The target is inosine triphosphate pyrophosphatase, an enzyme that hydrolyses noncanonical purine nucleotides. Its sequence, which may represent a single domain, is: MSRPAITFVTGNAKKLKEFQAIIGDDSIKNQSVDLEEIQGSIKDISIKKVTAAAAQIKGPVLVEDTCLVFSALSKPGIELPGPYIKWFVDSVGVENLPKLLAGFEDKSAQTVCTFAFTEGPGEEIKLFQGITEGKIVEPRYNGDEVFGFDPIFEPIGFDQTFGEMDKSLKNTISHRFRALEKVKEFLKTRK

The starting design is an 84-residue minibinder: QDADEFVDFNIEEFARKYGVSIDDIEYTFDPEEGILTLEAYDPKGTMVVKQIEAEDEEYRERFFRRYNRYRASGLSLSEFYRLR

This is the structural model for those sequences.
């Protein structure tokens, strides 16, 4: 028994490209929707975002949030810059983000990708989260496209930032890859 | 219907539907939004969430009062639910 097609709600072309490269499912639609930016934990924002998307699409939806968590600025339930990382990049610039930690010895950080899914308005919500541990460093690039905070995040076990890594390598350890692996498993069982 | 019974029913139904023990459920209430939230990790490690909006101000107050009793009790959810 087939279910209605899922809509991946994003207006971010780079997110959509990475999603398609990892998921590889042509049946998933894409649509951009204006959604309010809200204050809250990673979990709260993800729940509210998928709920709002479902209300507009009126069918199965998948949304994504990417967060960068600086350990020195954060505690349980209060992740900073957290879900606001896009505003920090747009306003302060990725070049200046490491300066937020100038007064802190702890440079550790997490990248967090959260996908949220619901079948429709009022239905239960599923969260699929991927996390990569690392630290904040001075920006380093491979000279190609810059994607968000990638130039300042160095994952544990590597001498490269996400901004320096070949995409095929990044896509084996990234927060987005780890989250999408869970989404792929869910999609196999959804029917 | 009795708001306390409604909350207890939803805790039981959520546990049954997702195959989780009651003590694995995180139960919260947001009095400003009037939203009851149940969360748990299912056996596959997926976080599942059910949200229930209070129908009216009376339900909002009763949901909030029950949640505050839970927080103050120091009990696990399985020990607390069904108490009045």
């Amino acid at each position: 028994m087939s279910r209605p097609a899922i809509t991946f709600v994003t207006g971010n072309a780079k997110k959509l490209k990475e999603f398609q490269a990892i998921i590889g499912d042509d049946s998933i639609k894409n649509q951009s929707v204006d959604l309010e930016e809200i204050q809250g934990s990673i979990k709260d924002i993800s729940i509210k975002k998928v709920t709002a998307a479902a209300a507009q699409i009126k069918g199965p939806v998948l949304v994504e949030d990417t967060c960068l968590v600086f350990s020195a600025l954060s505690k349980p339930g209060i992740e900073l810059p957290g879900p606001y990382i896009k505003w920090f990049v747009d306003s302060v610039g990725v070049e200046n983000l490491p300066k937020l930690l100038a007064g802190f010895e702890d440079k550790s950080a997490q990248t967090v990708c959260t996908f949220a899914f619901t079948e429709g308005p009022g239905e239960e919500i599923k969260l699929f989260q991927g996390i990569t541990e690392g630290k904040i460093v001075e920006p380093r690039y491979n000279g190609d496209e810059v994607f968000g905070f990638d130039p300042i995040f160095e994952p544990i076990g590597f001498d490269q930032t996400f901004g320096e890594m070949d995409k095929s390598l990044k896509n084996t350890i990234s927060h987005r890859f780890r989250a999408l692996e869970k989404v792929k498993e869910f999609l196999k069982t959804r029917k | 219907q009795d708001a306390d019974e409604f909350v207890d029913f939803n805790i039981e139904e959520f546990a049954r539907k997702y195959g989780v023990s009651i003590d694995d459920i995180e139960y919260t209430f947001d009095p400003e939004e009037g939203i009851l939230t149940l969360e748990a990790y299912d056996p596959k490690g997926t976080m599942v969430v059910k949200q229930i909006e209070a129908e009216d101000e009376e339900y909002r107050e009763r949901f909030f009062r029950r949640y505050n009793r839970y927080r103050a009790s120091g009990l696990s959810l399985s020990e607390f639910y069904r108490l009045r």

The site on the target comprises a strand running from Ile125 to Phe128, the preceding loop residue Glu124, and helical residues including Lys43, Asp44, Ile47, Lys48 and Lys182. The binder's third strand pairs with this target strand through backbone hydrogen bonds, while its first helix meets target Glu124 and its first two strands reach target Lys43. All structures and binding changes described here are computed rather than measured.

## Variant 1: K17Q

Where K17Q is made, the binder's predicted affinity slips. Lys17, in the binder's first helix, forms a salt bridge with target Glu124, whereas neutral glutamine finds no lasting contact. Binder Lys50 also stops resting against Glu124, so the cost may reflect both losses. The starting design is retained.

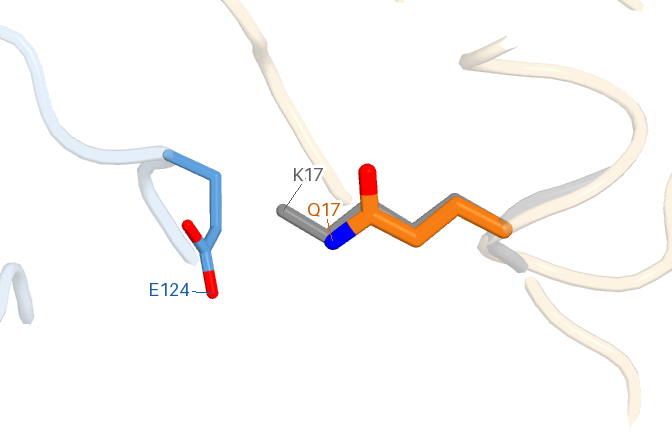
K17Q beside target Glu124, with the old side chain in gray, the new one in orange and the target in blue. Dashes in these pictures mark polar contacts in a single prediction; the text counts only contacts that most of the models share.

## Variant 2: K50R

Here K50R is examined, and modelled binding is enhanced by it. Lysine at this third-strand position only lies against target Glu124, while arginine keeps that contact and adds a salt bridge. Its broad guanidinium group probably reaches the carboxylate more readily. The change is carried forward.

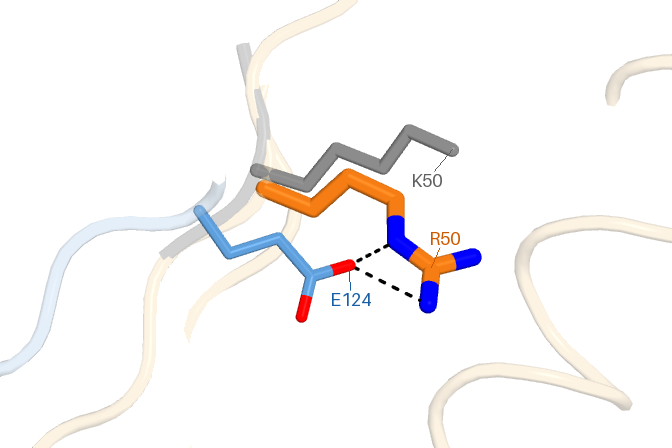
K50R beside target Glu124.

## Variant 3: V49R

With V49R, predicted binding comes out far weaker than for the best design so far. Binder Val49 sits against target Ile47 and Ile125 and shares a backbone hydrogen bond with the latter. The variant cannot be placed reliably on the target, plausibly because a long, charged side chain is ill suited to this nonpolar patch. Valine stays.

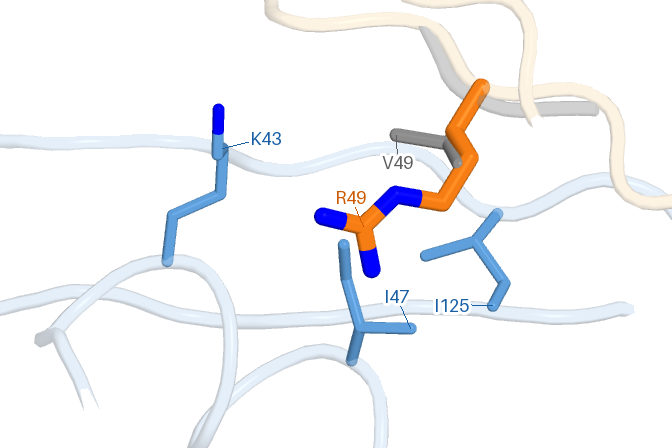
V49R laid onto the earlier design's pose, with target Lys43, Ile47 and Ile125.

## Variant 4: E39R+V48K+Q51Y

As far as computed binding goes, E39R+V48K+Q51Y is highly detrimental. Beforehand, binder Glu39 in the second strand pairs with target Lys43, while binder Val48 and Gln51 in the third only graze the target. Afterwards, no dependable binding geometry emerges. Repulsion between the new arginine and target Lys43 is possible, but no single change can be blamed, and all three are dropped.

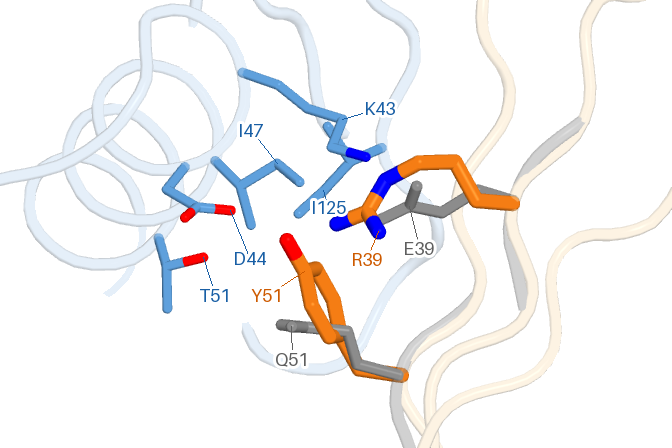
Q51Y and E39R laid onto the earlier design's pose, with target Lys43, Asp44, Ile47, Thr51 and Ile125.

## Variant 5: E26D

In comparison to the best design so far, the binder carrying E26D shows essentially no change in predicted affinity. Glu26, in its first strand, forms a salt bridge with target Lys43, which the shorter aspartate scarcely reaches. That bridge appears dispensable, although glutamate is kept.

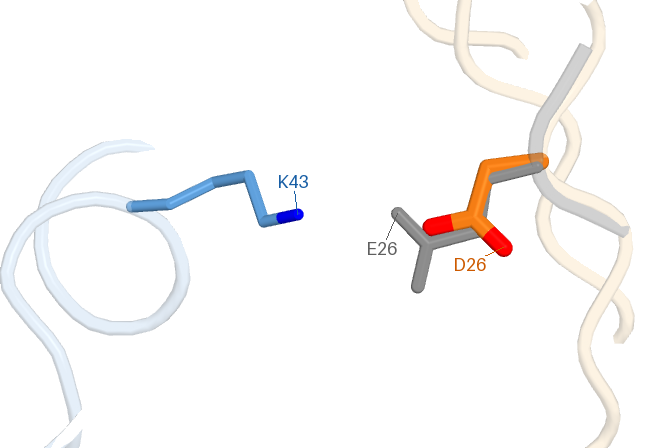
E26D near target Lys43.

## Variant 6: V49W

Where V49W is made, predicted affinity falls sharply. Valine's fit against target Ile47 and Ile125 gives way to an uncertain placement of the binder. Tryptophan is hydrophobic, so this result and that of arginine together suggest a limit on size at this position. Valine again stays.

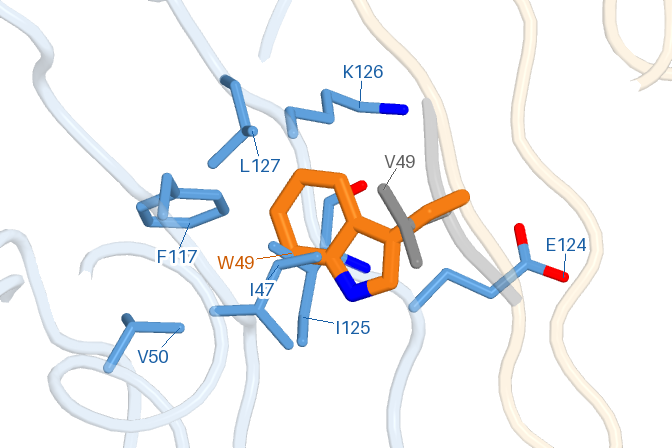
V49W laid onto the earlier design's pose, among target residues including Ile47, Val50, Phe117 and Ile125.

## Variant 7: E39A

Here E39A is examined, and computed binding is largely unaffected. Alanine gives up both the packing and the salt bridge that binder Glu39 makes with target Lys43. As with E26D, one bridge to this lysine seems expendable, perhaps because the other acidic residue remains. The change is not adopted.

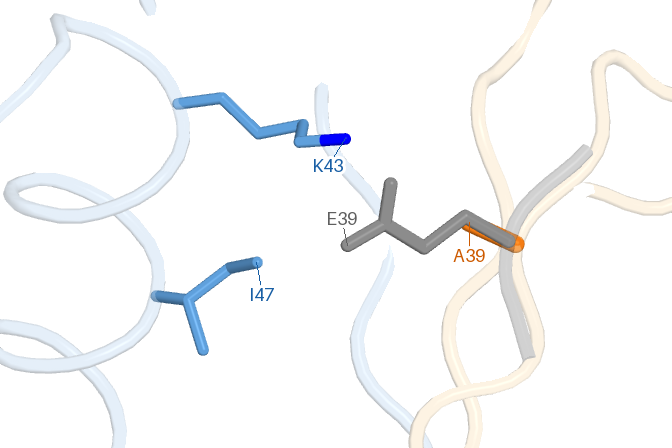
E39A with target Lys43 and Ile47.

## Variant 8: T46Y

With T46Y, predicted binding comes out about equal to that of the best design so far. Thr46, in the binder's third strand, contacts target Lys126 and Phe128, and tyrosine also reaches target Phe186. Binder Glu33 gains a salt bridge to target Lys48, and binder Val48 settles against target Lys126. The contacts do not explain why these additions bring no benefit. Threonine is retained.

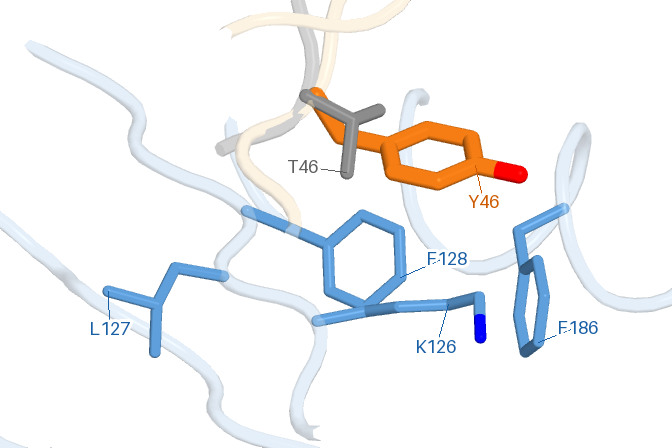
T46Y with target Lys126, Leu127, Phe128 and Phe186.

## Variant 9: R50E

For modelled binding, R50E is strongly detrimental. Glutamate still lies against target Glu124, but arginine's salt bridge is replaced by two neighbouring negative charges. Binder Tyr18 also loses its hydrogen bond and packing with Glu124. The order of arginine, lysine and glutamate points to a preference for a well-placed positive charge, and arginine stays.

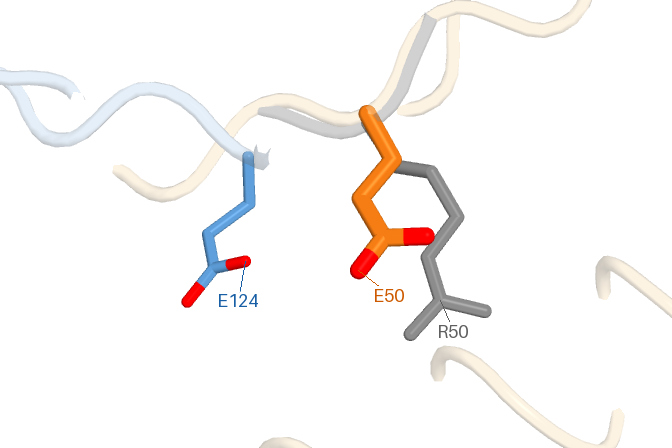
R50E beside target Glu124.

## Variant 10: T46I

Compared with the best design so far, the binder carrying T46I shows a gain in predicted affinity. Isoleucine touches the same target residues as threonine, Lys126 and Phe128. It preserves the β-branched shape while replacing the hydroxyl with hydrocarbon, which probably suits the aromatic ring and the lysine's aliphatic stem. T46I is carried forward with K50R.

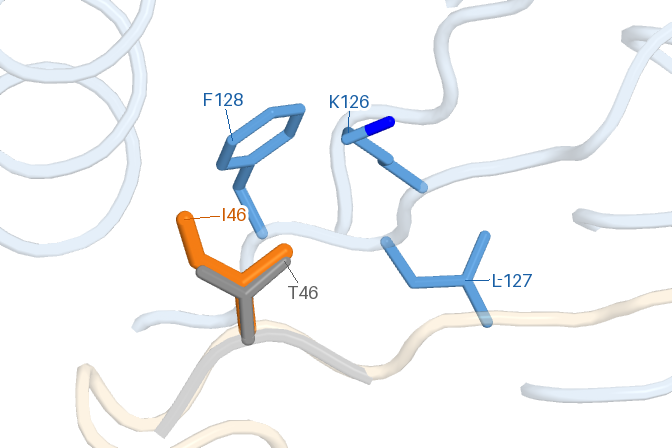
T46I with target Lys126, Leu127 and Phe128.

## Variant 11: Y18N+T37R+G45D

Where Y18N+T37R+G45D is made, predicted affinity climbs. In the binder's first helix, Asn18 keeps tyrosine's hydrogen bond to target Glu124 without its packing. In the second strand, Arg37 forms a salt bridge with target Asp44, where threonine has no stable contact. In the third, Asp45 pairs with target Lys182, which glycine only brushes.

Elsewhere, binder Phe14 and Lys17 come to rest on target Glu124, and binder Glu33 bridges to target Lys48. Better charge complementarity is a likely explanation, although the individual contributions cannot be separated. All three changes are carried forward.

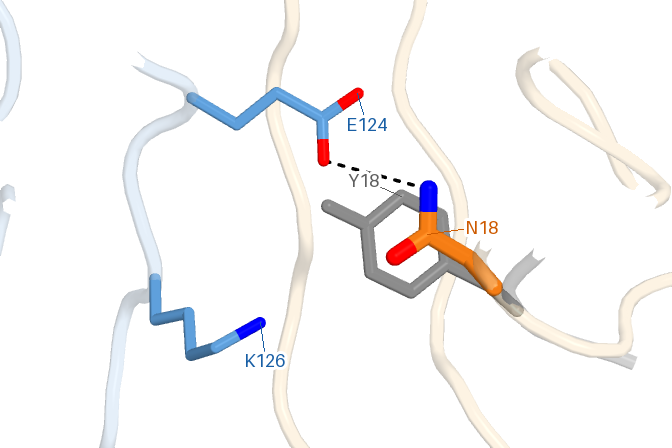
Y18N with target Glu124 and Lys126.

## Variant 12: M47L

Here M47L is examined, and it leaves modelled binding much as it is. Like methionine, leucine at this third-strand position contacts target Lys43 and Leu127 and keeps the backbone hydrogen bond to Leu127. Either nonpolar side chain seems adequate, and methionine is retained.

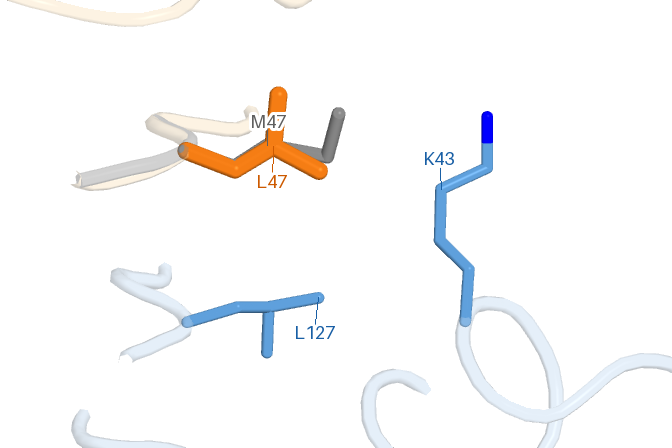
M47L with target Lys43 and Leu127.

## Variant 13: D45W

With D45W, computed binding comes out far weaker than for the best design so far. The change removes the aspartate that pairs with target Lys182, and the resulting complex is too uncertain to interpret. Since earlier designs accommodate glycine here, tryptophan's bulk may matter in addition to the lost charge. Aspartate stays.

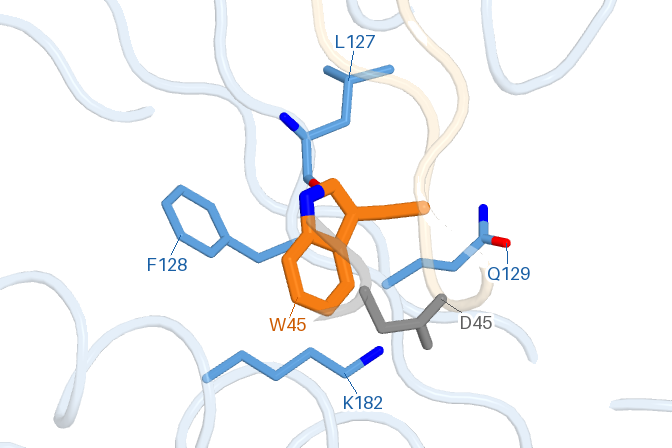
D45W laid onto the earlier design's pose, with target Leu127, Phe128, Gln129 and Lys182.

## Variant 14: F14Y

As far as predicted binding goes, F14Y is neutral. Phe14, in the binder's first helix, leans on target Glu124, whereas tyrosine makes only marginal contact. This packing appears to contribute little, and the change is not adopted.

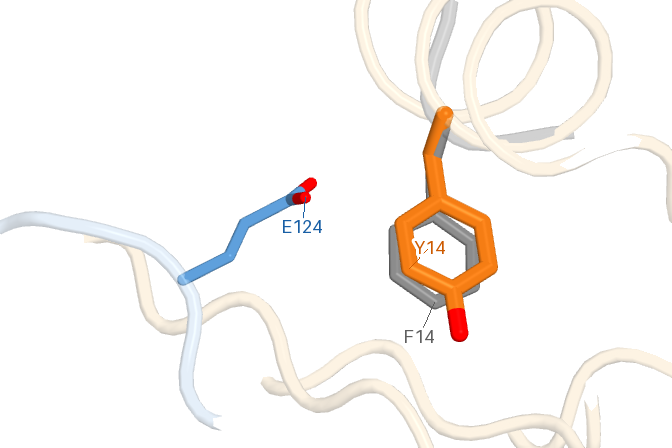
F14Y near target Glu124.

## Variant 15: N18S

In comparison to the best design so far, the binder carrying N18S shows a loss of predicted affinity. Serine is probably too short to reproduce asparagine's hydrogen bond to target Glu124. Binder Phe14, Lys17 and Arg50 also lose their packing against that glutamate, suggesting that the bond helps organise the cluster. Asparagine is kept.

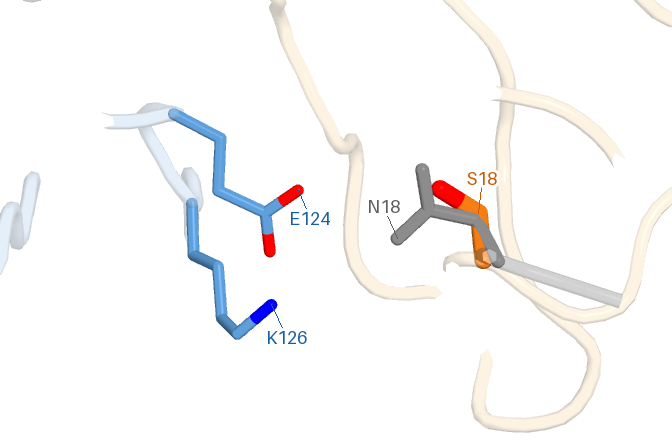
N18S with target Glu124 and Lys126.

## Variant 16: V48L

Where V48L is made, modelled affinity drops steeply. Binder Val48 now rests against target Glu124, but the leucine variant yields no trustworthy arrangement on the target. The position lies between the two binder residues that hydrogen-bond to the target strand, so leucine's greater size or lower strand propensity may disturb the pairing. Valine stays.

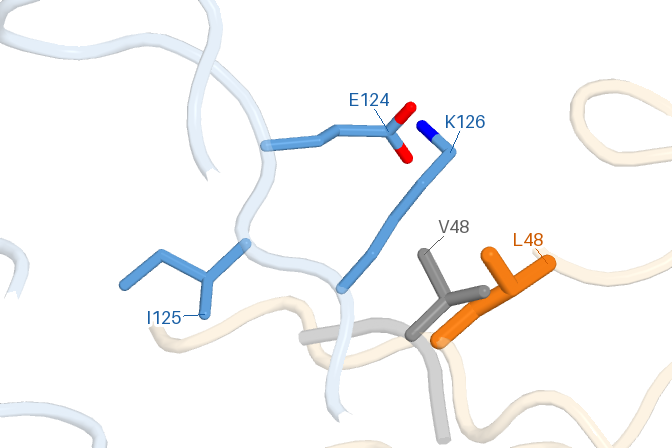
V48L with target Glu124, Ile125 and Lys126.

## Variant 17: F14L

Here F14L is examined, and predicted binding is essentially unaffected. Leucine largely withdraws from target Glu124, and binder Lys17 loses its packing and salt bridge there. Binder Asn18 gains a hydrogen bond to target Lys126, which may compensate. The aromatic ring seems inessential, but phenylalanine is retained.

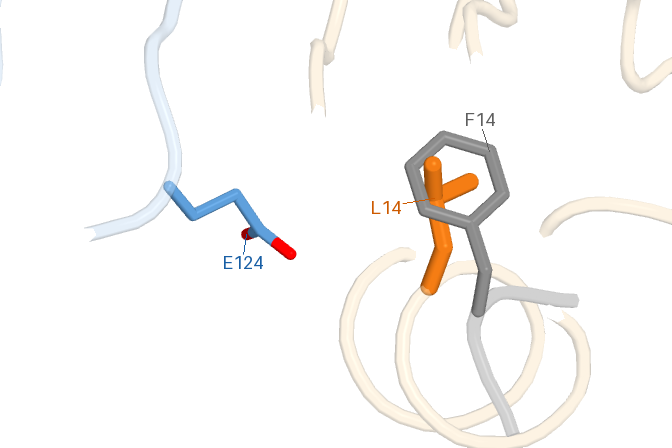
F14L near target Glu124.

## Variant 18: I46L

With I46L, predicted binding comes out far weaker than for the best design so far. Leucine still touches target Phe128 but shifts from target Lys126 to Lys182. The salt bridges from binder Asp45 to target Lys182 and from binder Arg50 to target Glu124 both disappear, and binder Val48 moves from target Glu124 to Lys126.

A new salt bridge from binder Asp42 to target Lys126 and a hydrogen bond from binder Arg50 to the backbone of target Gly122 evidently do not compensate. Since leucine and isoleucine are isomers, shape is the probable cause. Isoleucine stays.

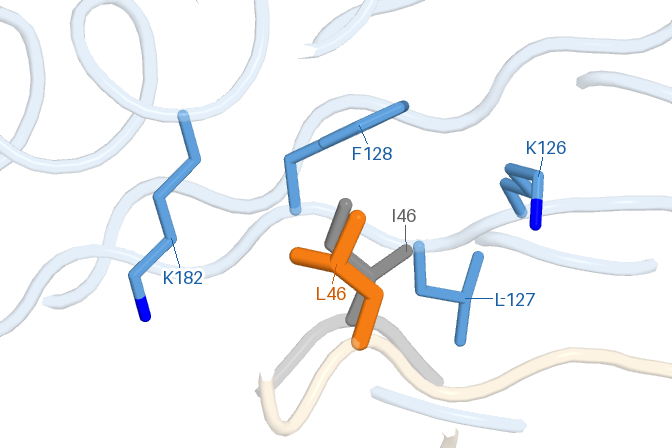
I46L with target Lys126, Leu127, Phe128 and Lys182.

## What the target favours

The best design overall carries Y18N+T37R+G45D+T46I+K50R and is predicted to bind far better than the starting design, with a confidently modelled interface. Its sequence is: QDADEFVDFNIEEFARKNGVSIDDIEYTFDPEEGILRLEAYDPKDIMVVRQIEAEDEEYRERFFRRYNRYRASGLSLSEFYRLR

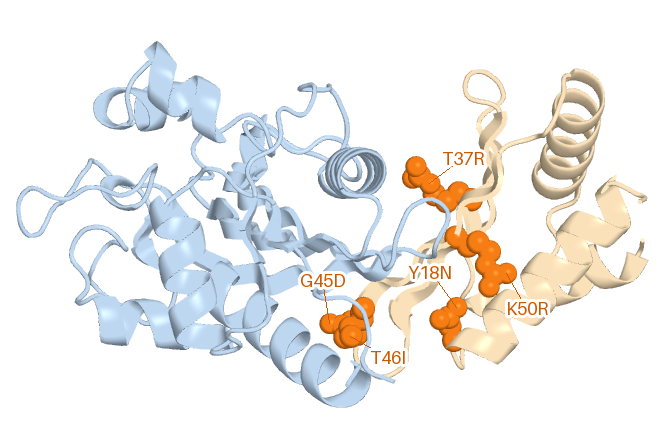
The final complex, with the target in pale blue, the binder in pale orange and the side chains that differ from the start as orange spheres.

The predictions favour an interface built on the binder's third strand, paired with target Ile125 and Leu127. Along this binder strand they prefer isoleucine at position 46, methionine or leucine at 47, and compact valines at 48 and 49. Around target Glu124, they favour arginine at binder position 50, lysine over glutamine at 17, and a hydrogen-bonding side chain with enough reach at 18. Binder Arg37 and Asp45 complement target Asp44 and Lys182, although their benefit is seen only in combination with Asn18.

Binder position 14 is tolerant, and either salt bridge to target Lys43 can be given up singly. The predictions argue against a negative charge at binder position 50, large side chains at 49, tryptophan at 45, serine at 18, and the seemingly conservative change to leucine at 46 or 48.